# Shaping a minibinder against a DUF11 domain

The target is a DUF11 domain-containing protein from Pseudomonadota, possibly just one domain of it. The site consists of several beta strands and nearby loops.

Target sequence: MIGKAWNALALAALFAAGIQPVAAQGTGSLTSKIELEKSTPSSDGQPPKKTYVAPDVVVPGDRVRVALTFTNNGATPAAGLNLVNPIPEGLMFDDTADTAGFGVSTDGGKTFGALAALTVPVGGAAPRPATAADVTHVRWLWPDAIAPGQSRSVAFFGRVR

Starting binder, 63 residues: SEEERRRRIEELLDRYFPRIEPIDPEGSRQEAELLDETEDSVTLRVRIEKDGKVFEFTYKRER

Structure prediction before any mutation:
Amino acid sequence: MIGKAWNALALAALFAAGIQPVAAQGTGSLTSKIELEKSTPSSDGQPPKKTYVAPDVVVPGDRVRVALTFTNNGATPAAGLNLVNPIPEGLMFDDTADTAGFGVSTDGGKTFGALAALTVPVGGAAPRPATAADVTHVRWLWPDAIAPGQSRSVAFFGRVR
Amino acid sequence: SEEERRRRIEELLDRYFPRIEPIDPEGSRQEAELLDETEDSVTLRVRIEKDGKVFEFTYKRER
């Protein structure tokens, strides 16, 4: 048996010069952007305003928004997709308002579920409940089709470590 | 070397970049190509094949 499919696809790409495969059936673009959350007090008894700015200087405890946008640039619907995002180095997962299809992983992206239902191993003992600090990845399941030209956006929040 | 470059792309994908995949990744094949890298951004092209279908996307991350 040959190794992981990754290596097989690299070898298959070498055939592009002789025989072109059928055009990709799904194409798209995925962008991510990290922004620093600023909380500005309001003078009229209104709640503090939150704005998001380019992170020039960040310190431990700062809250950031990691926003992701997928756009279907293809000619056919893209369905049955799973958006998996590692927690960037230096951040701890905080929360998300985008809960549809959302799950987290504490094992390097191998399994996903609701944070409250996950556990982490403790050597030689019963597993302990997972906390936000244990989260290694987040994901959103998108079973429904994304039509040509459509985009979907989601975001999660993290804390600078 | 070619092996070291491939490892770097895998590390970038695993540590820093979101992935978009078929919901059932079993039997899928994936490759990525580094298109551009600047002080402020990294851009990859990612190609996923599963069940005779190909999904390609460009992923860009700004710092």
């Amino acid at each position: 048996m040959i190794g992981k499919a990754w290596n097989a696809l690299a070898l298959a790409a070498l055939f592009a010069a002789g025989i072109q495969p059928v055009a990709a059936q799904g194409t798209g673009s995925l962008t991510s952007k990290i922004e620093l959350e600023k909380s500005t007090p309001s003078s009229d008894g209104q709640p503090p305003k939150k704005t998001y700015v380019a992170p020039d200087v960040v310190v431990p405890g700062d809250r950031v928004r990691v926003a992701l946008t997928f756009t279907n640039n293809g000619a056919t619907p893209a369905a049955g997709l799973n958006l998996v995002n590692p927690i960037p180095e230096g951040l701890m997962f905080d929360d998300t308002a985008d809960t549809a299809g959302f799950g987290v992983s504490t094992d390097g992206g191998k399994t996903f579920g609701a944070l409250a239902a996950l556990t982490v191993p403790v050597g030689g003992a019963a597993p302990r409940p997972a906390t936000a600090a244990d989260v290694t990845h987040v994901r959103w399941l998108w079973p429904d089709a994304i039509a040509p030209g459509q985009s979907r956006s989601v975001a999660f929040f993290g804390r600078v470590r | 070397s070619e092996e070291e470059r491939r490892r770097r792309i895998e590390e970038l994908l695993d540590r820093y970049f979101p992935r978009i995949e078929p919901i059932d990744p079993e039997g899928s094949r994936q490759e990525a190509e580094l298109l551009d890298e600047t002080e402020d951004s990294v851009t990859l092209r990612v190609r996923i094949e599963k069940d005779g279908k190909v999904f390609e996307f460009t992923y860009k991350r700004e710092r």

All structures and outcomes here come from computation, not experiment. Each step makes substitutions in the template, the best binder so far, which initially has no reliably modelled placement on the target.

## The binder's strands and their surroundings

Problem 1: Imagine the template with I20M, E21F and F55D. How would its affinity compare?

Solution: Predicted affinity is lower. Positions 20 and 21 lie in the binder's first strand and 55 in its fourth. Neither version docks convincingly, so contacts cannot explain the drop.

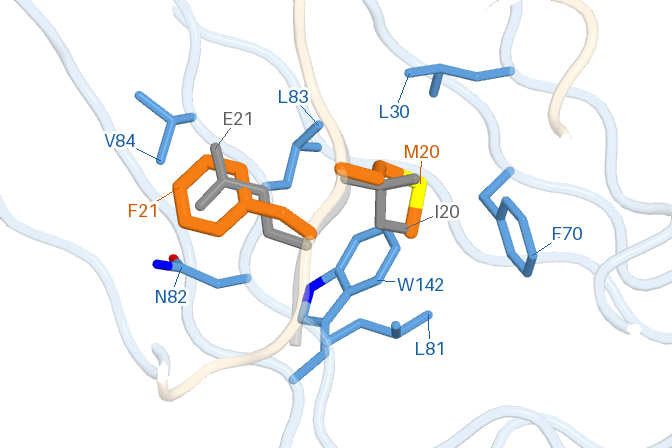
I20M and E21F near target L30, L81 and V84, with old side chains gray, new ones orange and target residues blue. Dashes in these pictures mark polar contacts in a single prediction; only those that persist from model to model count as bonds in the text.

Problem 2: Do R15Q, E49D and K60F compromise binding?

Solution: No, predicted binding roughly matches the template's. Changing the helix and the third and fourth strands leaves the placement unresolved.

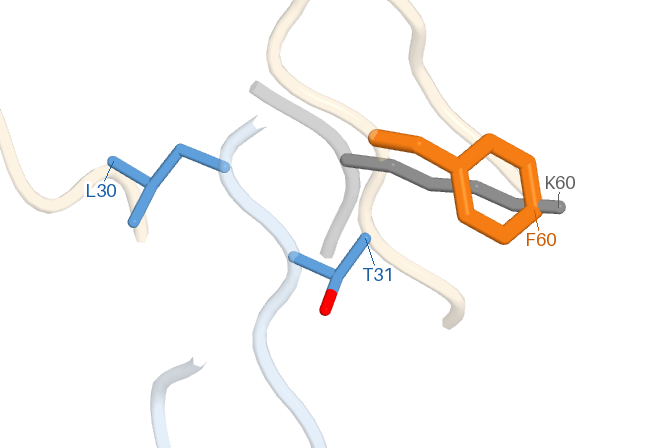
K60F beside target L30 and T31.

Problem 3: Claim: R29H with R61Q makes a better binder. Agree or disagree?

Solution: Disagree; the prediction is about equal. The second and fourth strands each lose an arginine, and no definite interface emerges.

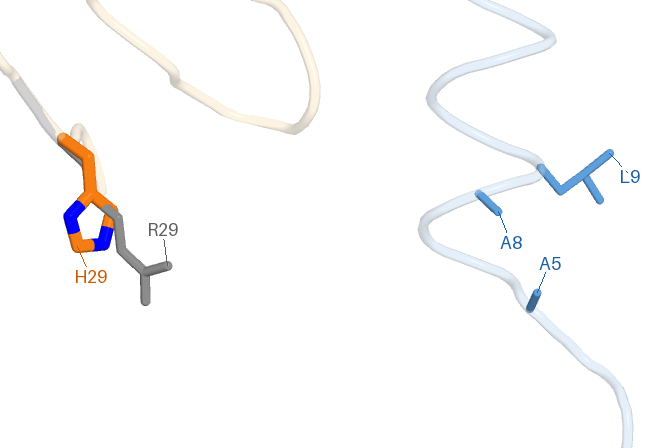
R29H with target A5, A8 and L9.

Problem 4: How would affinity compare with R19V, I20V and I23T?

Solution: It is predicted to be comparable. These smaller side chains, in the first strand and the following loop, still leave the docking uncertain.

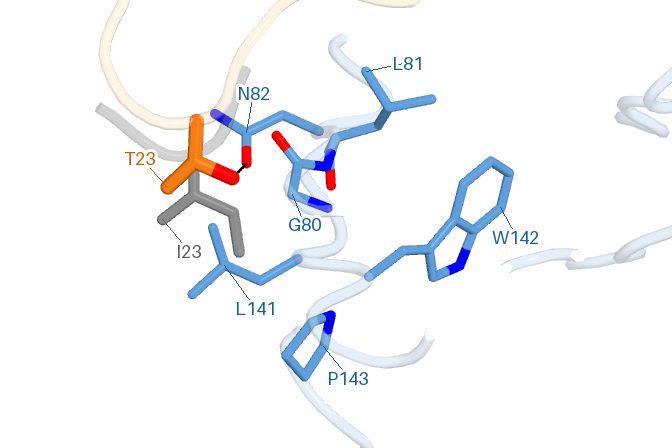
I23T near target G80, L81, L141 and P143.

Problem 5: Do E21G and E62I compromise binding?

Solution: No, they improve predicted binding, and both enter the template. A defined interface appears. In the first strand, G21 forms a backbone hydrogen bond with target N82. In the fourth, I62 pairs with the backbone of target S32 and I34 while resting against T31 and K33. Isoleucine suits beta strands and may steady this pairing, but the step cannot separate the two substitutions.

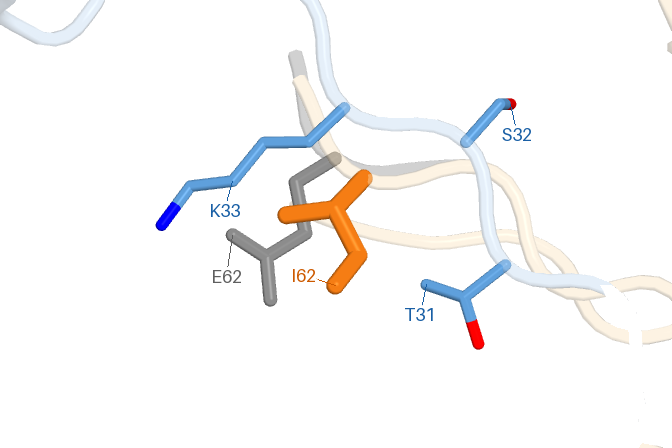
E62I alongside target T31, S32 and K33.

## The hydrophobic patch and its rim

Problem 6: Claim: P18S, I20V and F57Y make a better binder. Agree or disagree?

Solution: Agree; modelled binding improves, and all three are kept. Loop residue S18 retains proline's contacts with target L30 and L68, gives up S32, and hydrogen-bonds to N85 through both backbone and side chain. Proline, lacking an amide hydrogen and a hydroxyl, can donate neither bond.

V20 still meets target L30, F70 and L81 but no longer reaches L83 or W142. Y57, like the phenylalanine, lies against target T27, G28 and F70. The new hydrogen bonds are a plausible, unisolated source of the gain.

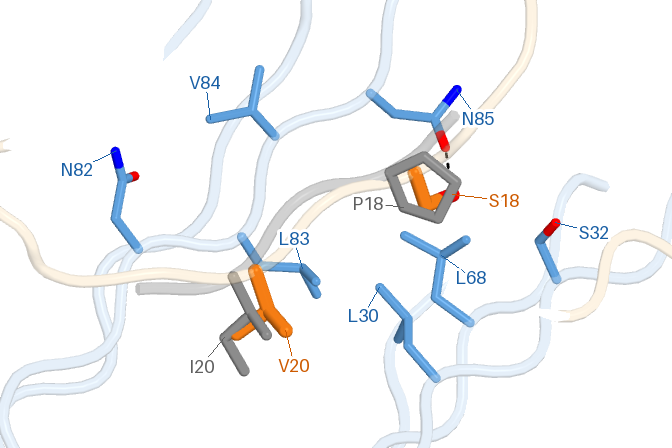
P18S and I20V among target L30, L68, L83 and N85.

Problem 7: Imagine adding R6S, D14F and Y57W. How would affinity compare?

Solution: Predicted affinity is far lower, and the docking becomes unreliable. In the helix, R6 had no lasting contact and D14 only grazed target P86. Tryptophan may be too large for Y57's place by target G28 and F70, though the helix changes could also matter.

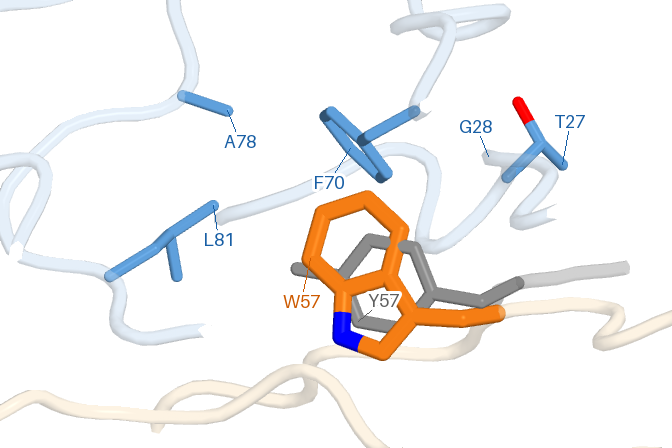
Y57W near target T27, G28 and F70.

Problem 8: Do R15K and V20I compromise binding?

Solution: No, the prediction is about level, and the template stays. K15 loses arginine's salt bridge to target E89 and merely brushes P86, while I20 regains target L83 and W142. The effects may cancel, or both may be small.

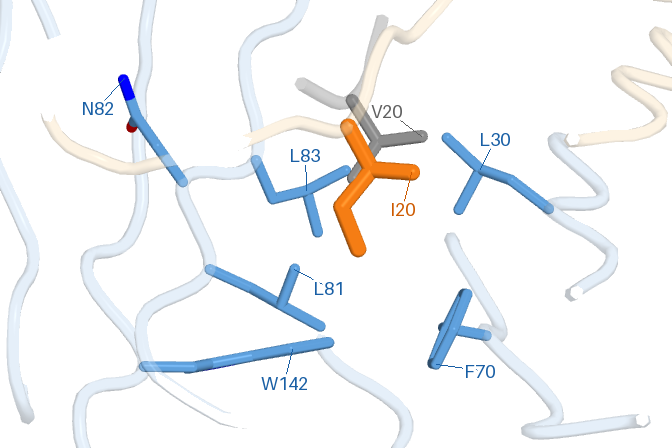
V20I amid target L30, F70, L81, L83 and W142.

Problem 9: Claim: F55W makes a better binder. Agree or disagree?

Solution: Disagree; predicted binding is about equal. F55 lies against target G26, and tryptophan adds Q25. This fourth-strand position seems to have room for a larger ring without rewarding it.

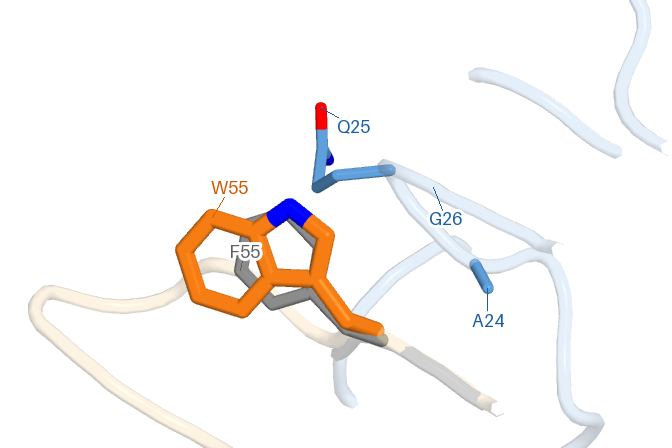
F55W beside target A24, Q25 and G26.

## The loop at position 18 and the first strand

Problem 10: How would affinity compare with R6Q, S18D and Q30K?

Solution: It is predicted to fall. Positions 6 and 30 make no lasting contact either way. D18 loses serine's hydrogen bonds to target N85 and its hold on L30 and L68, only skimming V84, P86 and H137. The binder shifts, and V20 leaves target L81. A charge is probably unwelcome beside the leucines, although S18D is not tested alone.

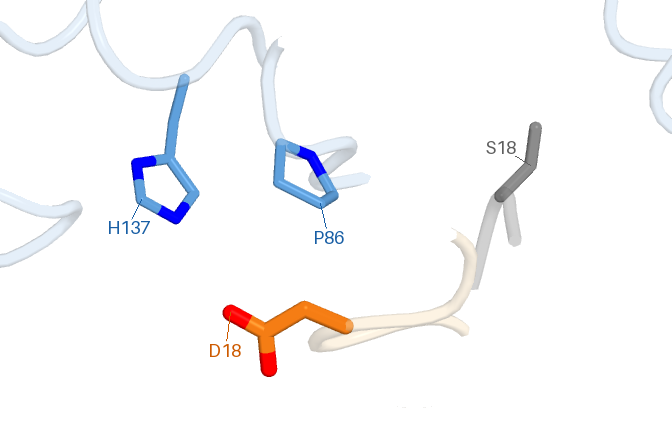
S18D near target P86 and H137, with the old binder laid onto the new pose.

Problem 11: Do E10Q and S18F compromise binding?

Solution: Yes, in the prediction they do. Helix position 10 stays off the interface. F18 contacts target V66, L68 and N85 but loses the hydrogen bonds. The binder moves, and I62 loses its backbone bond to target I34, suggesting that bulk here disturbs distant strand pairing.

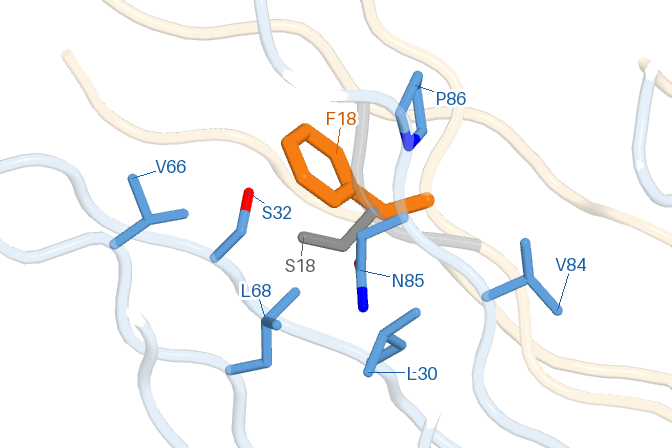
S18F among target V66, L68 and N85.

Problem 12: Claim: P22K makes a better binder. Agree or disagree?

Solution: Disagree; predicted binding is far worse, with no dependable placement. P22 has only glancing contact with target G80 and N82, so contacts explain little. Its rigid ring may hold the first strand in shape.

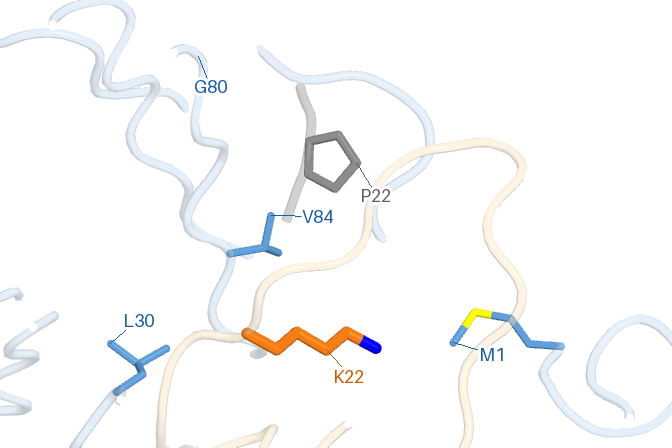
P22K near target G80 and V84, with the variant laid onto the earlier pose.

Problem 13: Imagine S18T alone. How would affinity compare?

Solution: Modelled affinity is lower. Threonine keeps the side-chain hydrogen bond to target N85 and adds contact with L83, but loses the backbone bond. As the binder shifts, I23 reaches target P143 and R15 loses its salt bridge to target E89. Even one extra methyl group appears to crowd this spot.

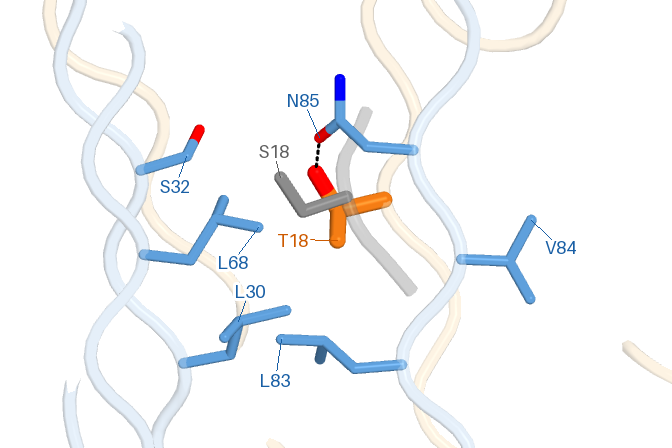
S18T among target L30, L68, L83 and N85.

## The fourth strand and the binder's second

Problem 14: Do R29Q, K53D and Y57R compromise binding?

Solution: Yes, severely in the prediction, and the placement becomes uncertain. R29 had no stable contact, K53 leaned on target Q25, and Y57 covered target G28 and F70. Replacing that ring with a charged chain could be costly, as could reversing the charge at 53.

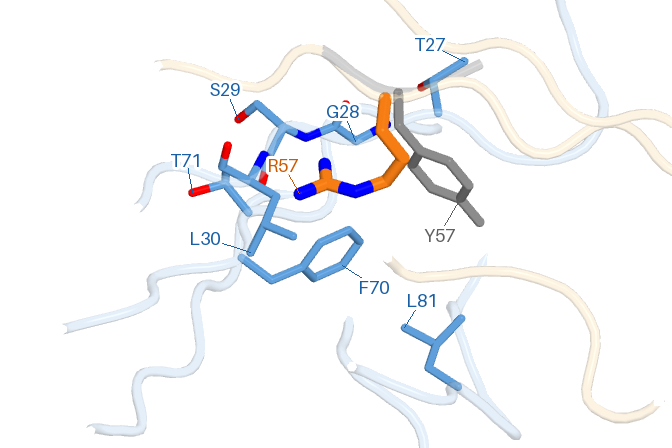
Y57R near target G28, L30 and F70, with the variant laid onto the earlier pose.

Problem 15: Claim: R19A, E31R and Y57T make a better binder. Agree or disagree?

Solution: Disagree; predicted binding is far worse, and no clear interface remains. R19 paired with target V84 through its backbone, which alanine could also do, and E31 had no regular partner. Threonine may be too short to replace Y57 against target F70, but the blame cannot be assigned.

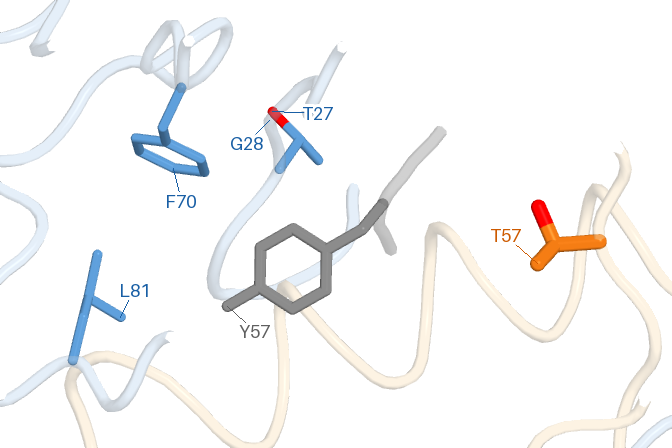
Y57T near target G28 and F70, with the variant laid onto the earlier pose.

## The approach to target N82 through P86

Problem 16: How would affinity compare with F17M?

Solution: Predicted affinity is far higher, and M17 joins the template. The phenylalanine only grazed target V84, N85 and P86, and methionine grazes V84 and P86. The gains lie elsewhere: S18 hydrogen-bonds to target S32, and I23 settles against target P143. The flexible side chain may let this loop seat better.

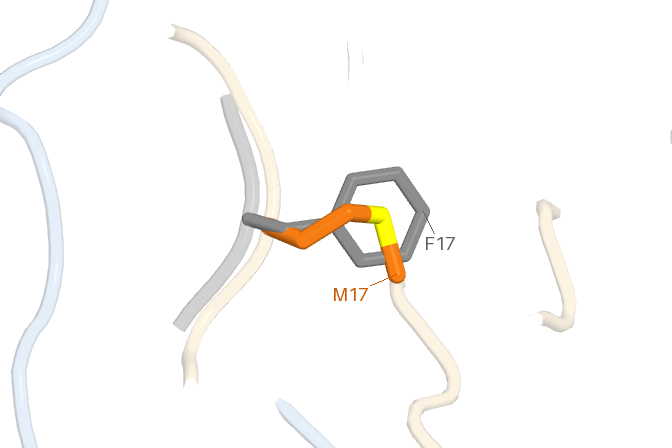
F17M, with no target residue close enough to be drawn.

Problem 17: Does G21E compromise binding?

Solution: Yes, predicted binding drops sharply. Glutamate keeps the backbone bond to target N82 and adds contact with V84, but the binder shifts. F55 gains target T27 and F70, and Y57 gains L30, while S18 loses target L30, L68 and its bond to S32. Glycine's lack of a side chain probably lets the strand sit properly, which suggests it contributed in step 5.

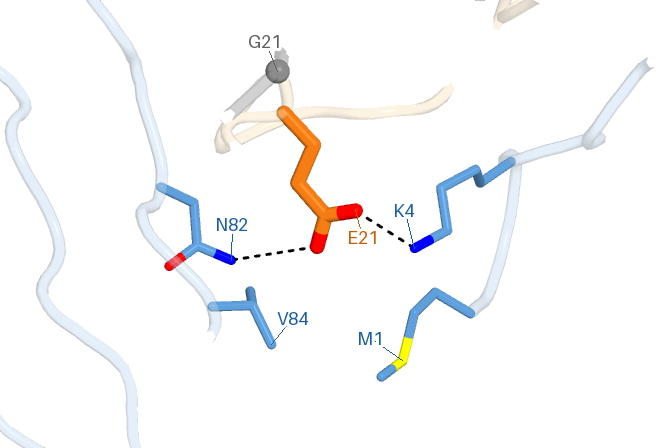
G21E beside target N82 and V84.

## What this target wants

The best design comes from step 16. It carries F17M, P18S, I20V, E21G, F57Y and E62I, and its predicted binding is far better than the starting binder's.

Final sequence: SEEERRRRIEELLDRYMSRVGPIDPEGSRQEAELLDETEDSVTLRVRIEKDGKVFEYTYKRIR

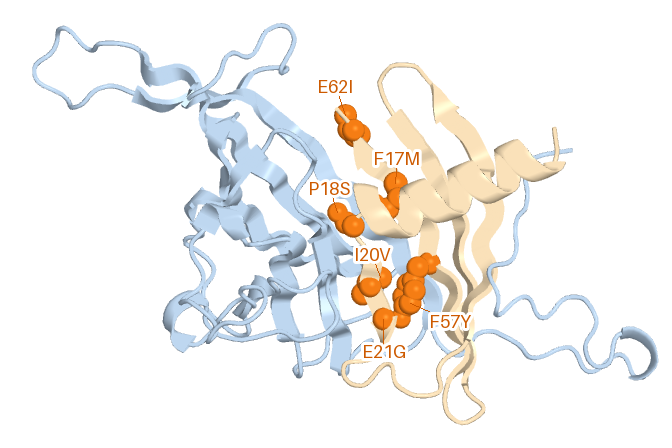
The final complex, with the target pale blue, the binder pale orange and side chains that differ from the start as orange spheres.

The predictions favor backbone pairing along two target edges. Binder R19, G21 and I23 pair with target V84, N82 and G80, while V54, E56, T58, K60 and I62 follow target Q25 through I34. Between these edges, V20, Y57 and Y59 cover the hydrophobic patch around target L30 and F70.

The models prefer methionine at binder position 17, a small hydrogen-bonding serine at 18, glycine at 21 and proline at 22. Valine or isoleucine appears to suit 20, and either phenylalanine or tryptophan fits 55. Tyrosine at 57 and isoleucine at 62 are supported only in combination with other changes.

They disfavor larger or charged residues at 18, glutamate at 21, lysine at 22 and, less certainly, tryptophan, arginine or threonine at 57. Above all, avoid added side-chain contacts that come at the cost of the binder's hydrogen bonds and seating.